Engineer: The target is a glutaredoxin domain-containing protein from Bacillales.

Target sequence: MAQAIVYSSTNCGFCKQLKTYLEEQNISYDERNIDENEAYREELARLGMMSVPLTLIGEKQILGFNPNRIKKALAALEAAE

Starting minibinder: SMSLDEIYEYIYERAKEEVSPERARRIAEAVYNMAVAMALENAGAPDDDVDDLSDAEDKLYDELLDRALQLLQ

Analyst: All structures here are computed, and every statement about binding rests on a prediction rather than a measurement.

Engineer: What does M38L+N42Q do? The binder's M38, in helix 2, rests against target F14 and G64, while loop residue N42 grazes F14 and Q17.

Analyst: It scores far below the starting design, which remains the reference. No reliable binding pose emerges. Branched leucine may fit less well than flexible methionine, but either change could be responsible.

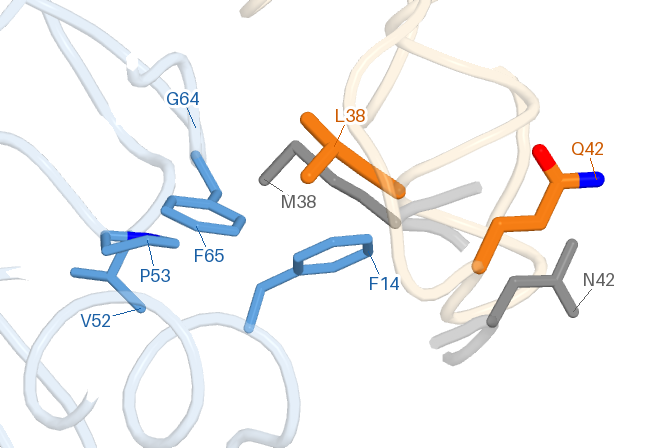
M38L+N42Q near target F14, G64 and F65, with old side chains gray, new ones orange and target residues blue. Dashes in these pictures mark polar contacts in a single prediction; the text follows the consensus of the predictions, so the two can differ.

Engineer: And L69I? The binder's L69, in helix 3, only brushes target S51.

Analyst: It scores level with the reference and is not kept. I69 packs against S51, and the backbone hydrogen bond to target Q17 passes from binder G44 to A43. Either hydrophobic shape seems acceptable.

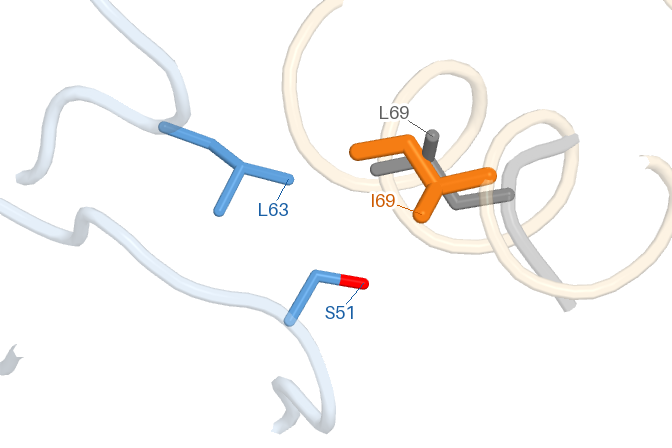
L69I beside target S51 and L63.

Engineer: What about M34F+A45L? M34 in helix 2 lies against target F14, and loop residue A45 against target F65.

Analyst: This mutant is expected to be a much weaker binder. It has no dependable pose to inspect. Both changes add bulk beside aromatic rings, so crowding is plausible.

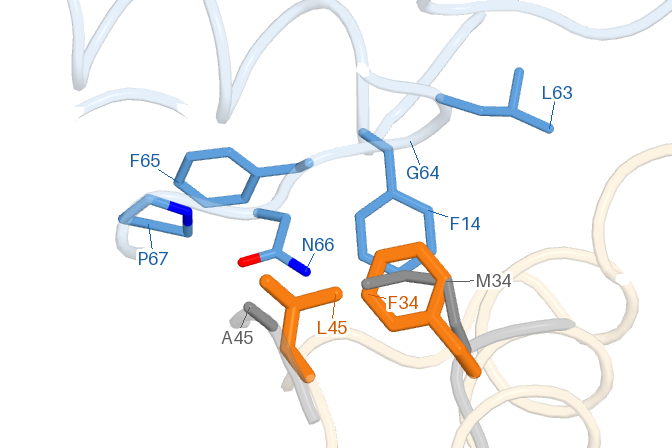
M34F+A45L near target F14, G64 and F65.

Engineer: Take V50L+D66L. Loop residue V50 touches target R69. D66, in helix 3, packs against target M49, M50 and L63, and hydrogen-bonds to S51 and the backbones of M50 and S51.

Analyst: It underperforms in silico. L50 has no lasting contact, and L66 merely skims target G48. Binder G44 and D62 lose hydrogen bonds, and D55 its salt bridge. Leucine cannot accept hydrogen bonds as aspartate does, a likely cost, though V50L may contribute.

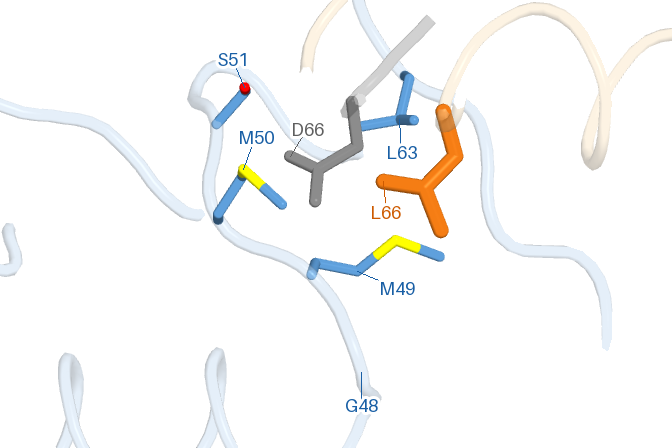
D66L beside target G48, M49, M50 and S51.

Engineer: How does D58Q+E63F fare? Both are in helix 3, where D58 forms salt bridges with target R69 and K72, and E63 grazes target M49.

Analyst: It scores far below the reference. Neither new residue holds a contact, and the binder shifts, pulling its M34 and A37 off target F14. Removing acids near a basic patch could matter, as could the added ring.

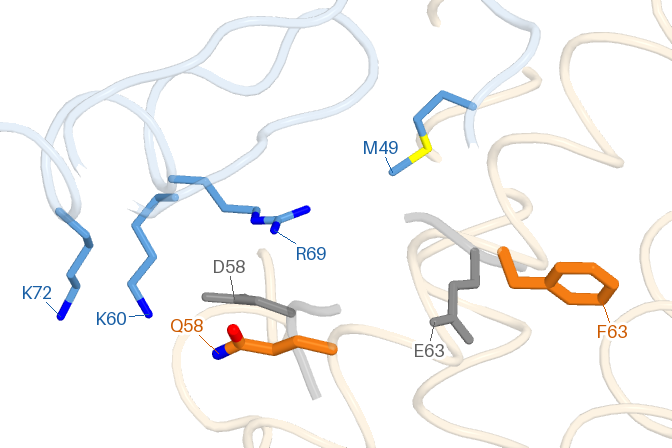
D58Q+E63F with target M49, K60, R69 and K72.

Engineer: What happens with L65I? This helix 3 leucine sits against target L63.

Analyst: The mutant is expected to be a weaker binder. I65 still meets L63, while binder D58 trades target K72 for K60. The contacts offer little explanation; isoleucine's branch near the backbone may suit the helix less well.

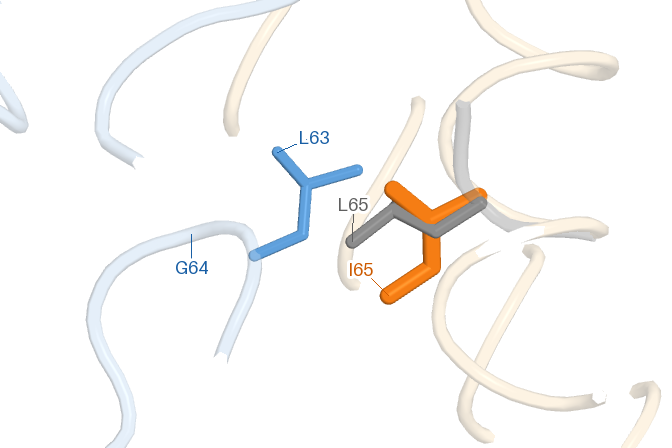
L65I beside target L63 and G64.

Engineer: Consider A43L+D58E. Loop residue A43 lightly touches target Q17, and D58 pairs with target R69 and K72.

Analyst: It outperforms the reference in silico and replaces it. L43 brushes target F14 and Q17. E58 bridges K60 and K72 and packs against R69, which binder Y61 no longer does, and binder D51 gains a hydrogen bond to target N68. Glutamate's longer reach may help, but the credit cannot be divided.

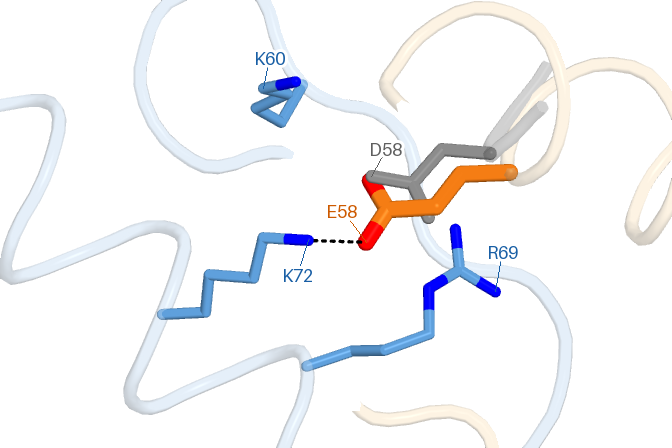
D58E among target K60, R69 and K72.

Engineer: From there, what about A37I+D66L? A37 in helix 2 touches target F14, and D66 hydrogen-bonds to target M50 and S51.

Analyst: It underperforms badly in silico. I37 stays on F14, but L66 only grazes target G48 and M49, and binder D51 and D55 lose polar contacts. Losing aspartate's hydrogen bonds is again a suspect, though D66L is not isolated.

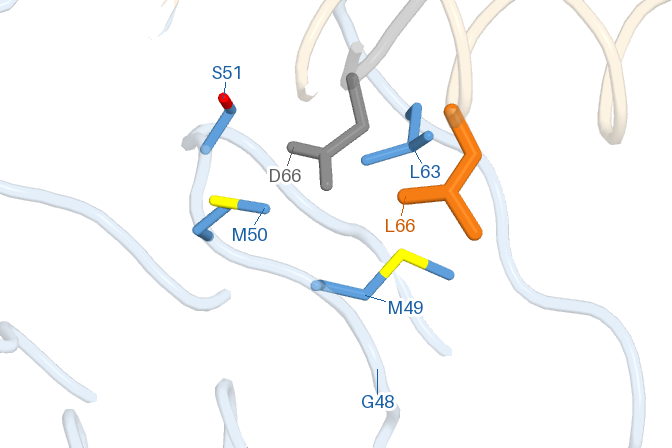
D66L near target G48, M49, M50 and S51.

Engineer: And E58D+Y61D? E58 bridges target K60 and K72 and leans on R69; Y61, also in helix 3, brushes target L63 and R69.

Analyst: A much weaker binder is expected, and the docking becomes uncertain. The starting design does dock with D58, which casts suspicion on losing the tyrosine or on the combination.

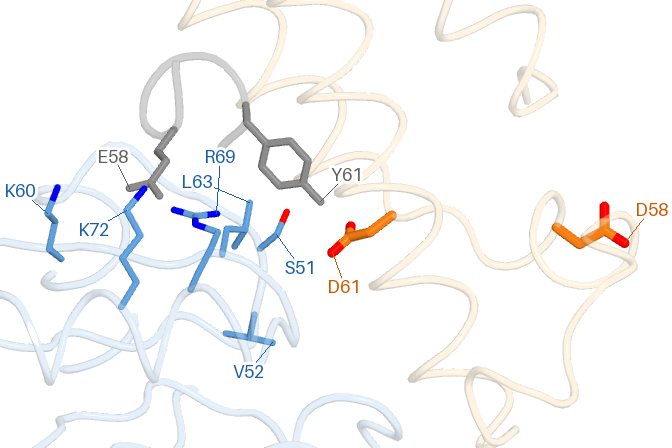
E58D+Y61D laid onto the earlier design's pose, with target K60, L63, R69 and K72.

Engineer: What of L43Q+E58Q? L43 skims target F14 and Q17, and E58 has those lysine salt bridges.

Analyst: It scores about even with the reference, which stands. Q43 just reaches Q17, and Q58 just reaches target R69. Binder D51 picks up a salt bridge to target K72, perhaps compensating, so a charge at 58 appears dispensable here.

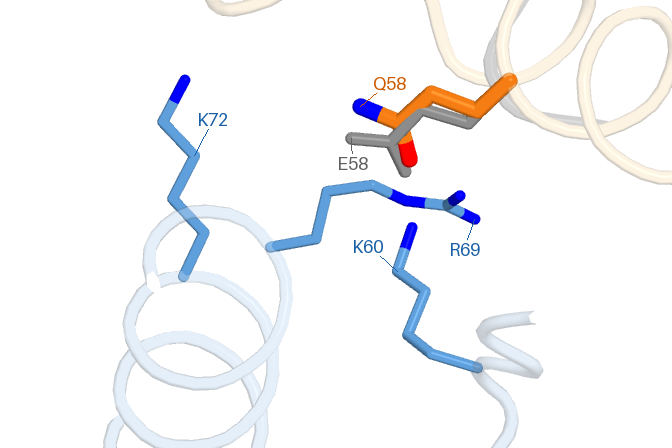
E58Q with target K60, R69 and K72.

Engineer: How about N42L alone? That loop asparagine has no consistent target contact in the reference.

Analyst: It scores far below the reference, with no trustworthy pose. Lost contacts cannot explain that; the asparagine may help shape this loop.

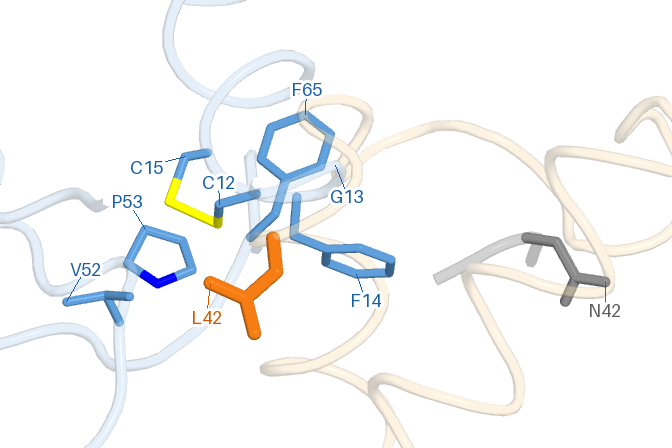
N42L laid onto the earlier design's pose, near target G13, F14 and F65.

Engineer: Then take D55N+D62G, in helix 3. D55 pairs with target K60. D62 pairs with target R69, packs against target L63 and hydrogen-bonds to its backbone.

Analyst: It is expected to be a far weaker binder. N55 keeps a hydrogen bond to K60, but G62 scarcely reaches target M49 and L63, and binder E58 loses target K72. Glycine removes a well-connected side chain and tends to loosen helices, making it the likelier cause.

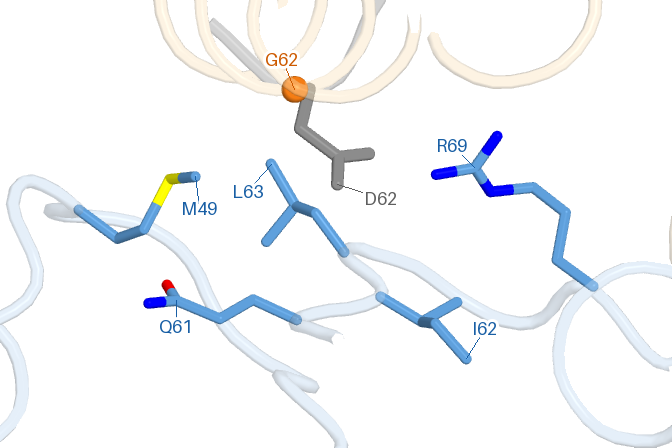
D62G beside target M49, L63 and R69.

Engineer: What does N42L+D48P give? Neither loop residue holds a steady contact with the target.

Analyst: It scores above the reference and takes its place. L42 brushes target F14 and P48 brushes target N66, while binder A37 leaves F14. Since N42L alone fares so poorly, D48P makes the difference in this pairing, perhaps by stiffening the loop into a shape that accommodates leucine.

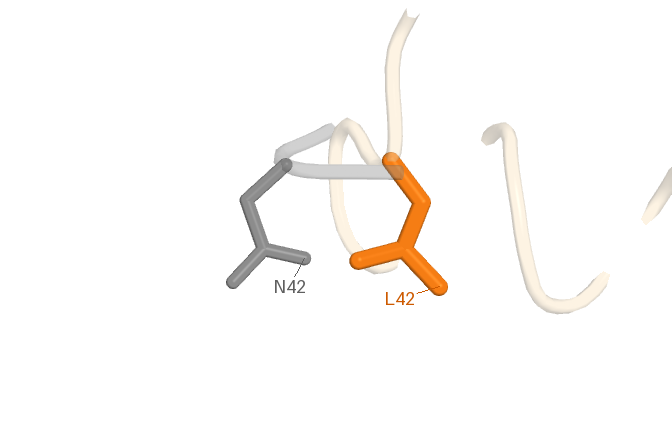
N42L, with no target residue close enough to be drawn.

Engineer: And D66M+L69Q? D66 hydrogen-bonds to target M50 and S51, and L69 grazes S51.

Analyst: This one underperforms heavily in silico. No convincing pose is found. Methionine, like leucine, cannot reproduce aspartate's hydrogen bonds, although a polar residue at 69 may also hurt.

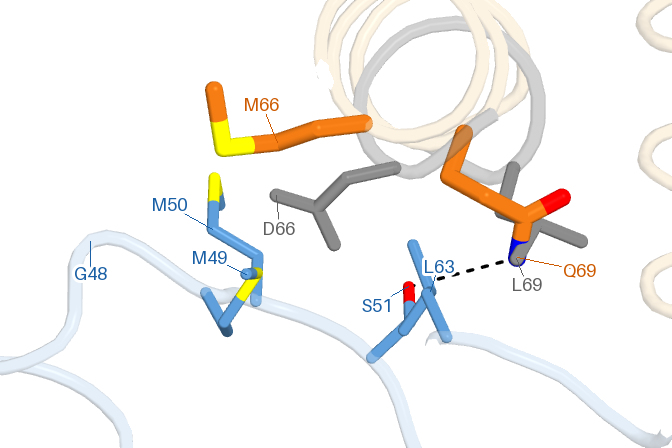
D66M+L69Q near target M49, M50, S51 and L63.

Engineer: What about P48E+E58D? P48 brushes target N66, while E58 now packs against target R69 and pairs with K72.

Analyst: It scores far below the reference and lacks a reliable pose. That fits L42 depending on the proline, but the shorter acid at 58 could share the blame.

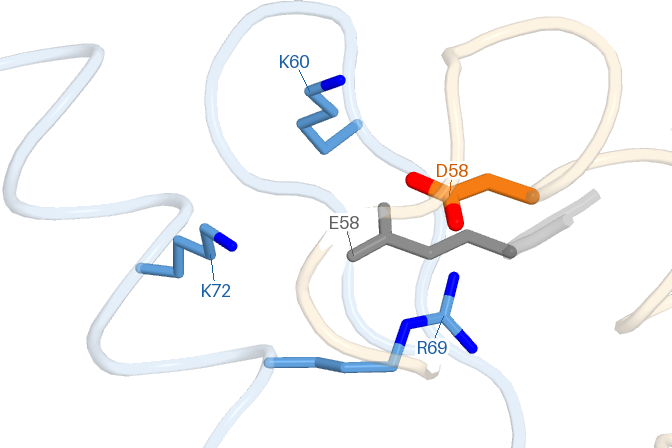
E58D with target K60, R69 and K72.

Engineer: How does L43V compare? L43 now rests against target G13 and F14.

Analyst: It is expected to be a comparable binder and is not carried forward. V43 covers G13, F14 and also Q17, so a smaller hydrophobic residue seems sufficient.

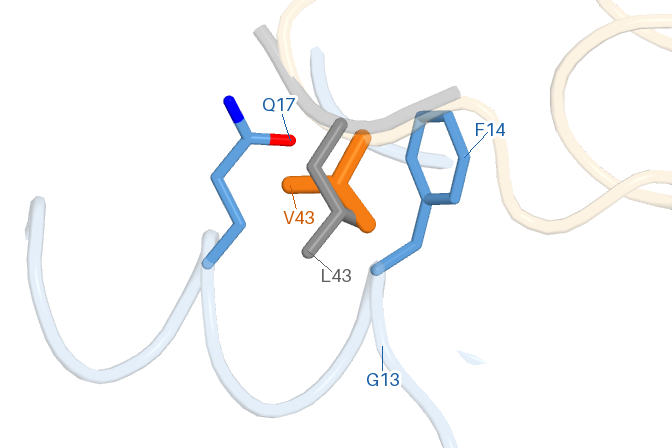
L43V against target G13, F14 and Q17.

Engineer: Take G44T+D47Y, both in the loop. G44 grazes target Q17, and D47 sits against target P67.

Analyst: The mutant falls far below the reference in score. The binder moves, and neither new residue keeps a contact. The loop may need glycine's backbone freedom, or tyrosine may be too large.

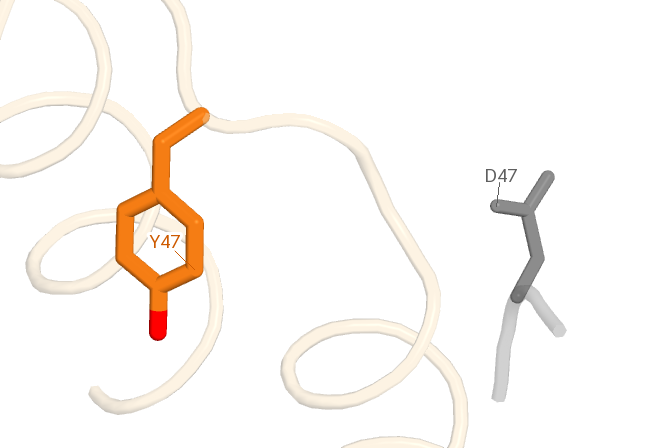
D47Y with the old binder laid onto the new pose and no target residue close enough to be drawn.

Engineer: And D47I by itself, replacing that aspartate against target P67?

Analyst: It is expected to be a stronger binder and becomes the reference. I47 packs across target F65, N66 and P67, and binder P48 gains a backbone hydrogen bond to N66, though E58 stops packing on target R69. A compact hydrophobic side chain probably suits the phenylalanine and proline surface better than a charge does.

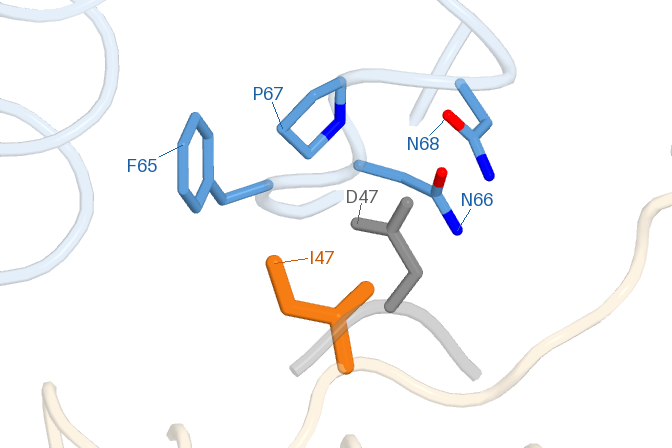
D47I against target F65, N66 and P67.

Engineer: What about M34N+I47G? M34 now only brushes target F65, and I47 covers F65, N66 and P67.

Analyst: It underperforms in silico. N34 has no steady contact, G47 hardly reaches F65, and binder L43 loses its backbone hydrogen bond to target Q17. Stripping away the isoleucine's packing probably costs something, though M34N may too.

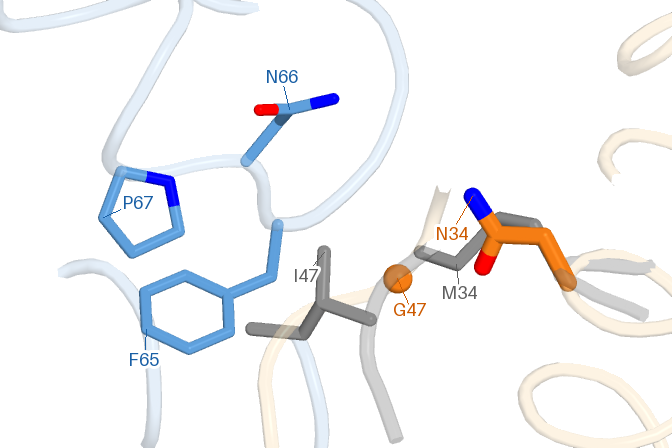
M34N+I47G near target F65, N66 and P67.

Engineer: Which design is best overall?

Analyst: The one carrying N42L+A43L+D47I+D48P+D58E. It scores far above the start, with a confidently predicted interface.

Final sequence: SMSLDEIYEYIYERAKEEVSPERARRIAEAVYNMAVAMALELLGAPIPDVDDLSDAEEKLYDELLDRALQLLQ

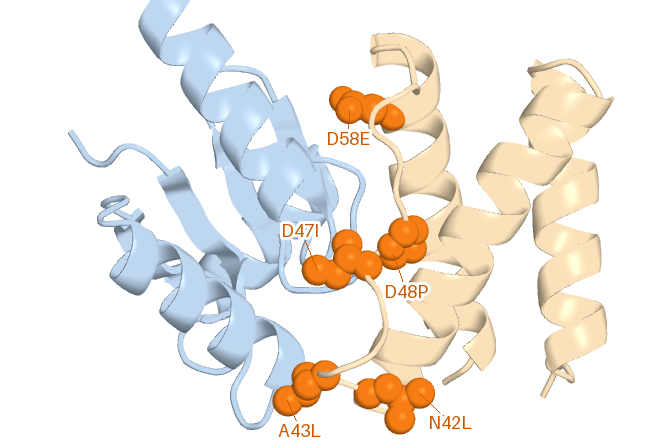
The final complex, with the target pale blue, the binder pale orange and side chains that differ from the start as orange spheres.

Engineer: So what does this target want from a binder?

Analyst: The predictions favor hydrophobic packing alongside well-placed acids. Binder M38 covers target F14 and G64, leucine or valine at 43 covers G13 and F14, and I47 covers F65 through P67. In that loop, leucine at 42 is favored only with proline at 48.

On helix 3, they favor leucine at 65 against target L63, and accept leucine or isoleucine at 69. Binder D66 hydrogen-bonds to target M50 and S51, D62 engages L63 and R69, and D55 pairs with K60. Glutamate at 58 also meets R69, though glutamine can be tolerated there.

They argue against hydrophobic replacements for D66, glycine at 47 or 62, and extra bulk at 34, 44 or 45. Those warnings all come from paired changes, so each is less certain than the predicted benefit of isoleucine at 47.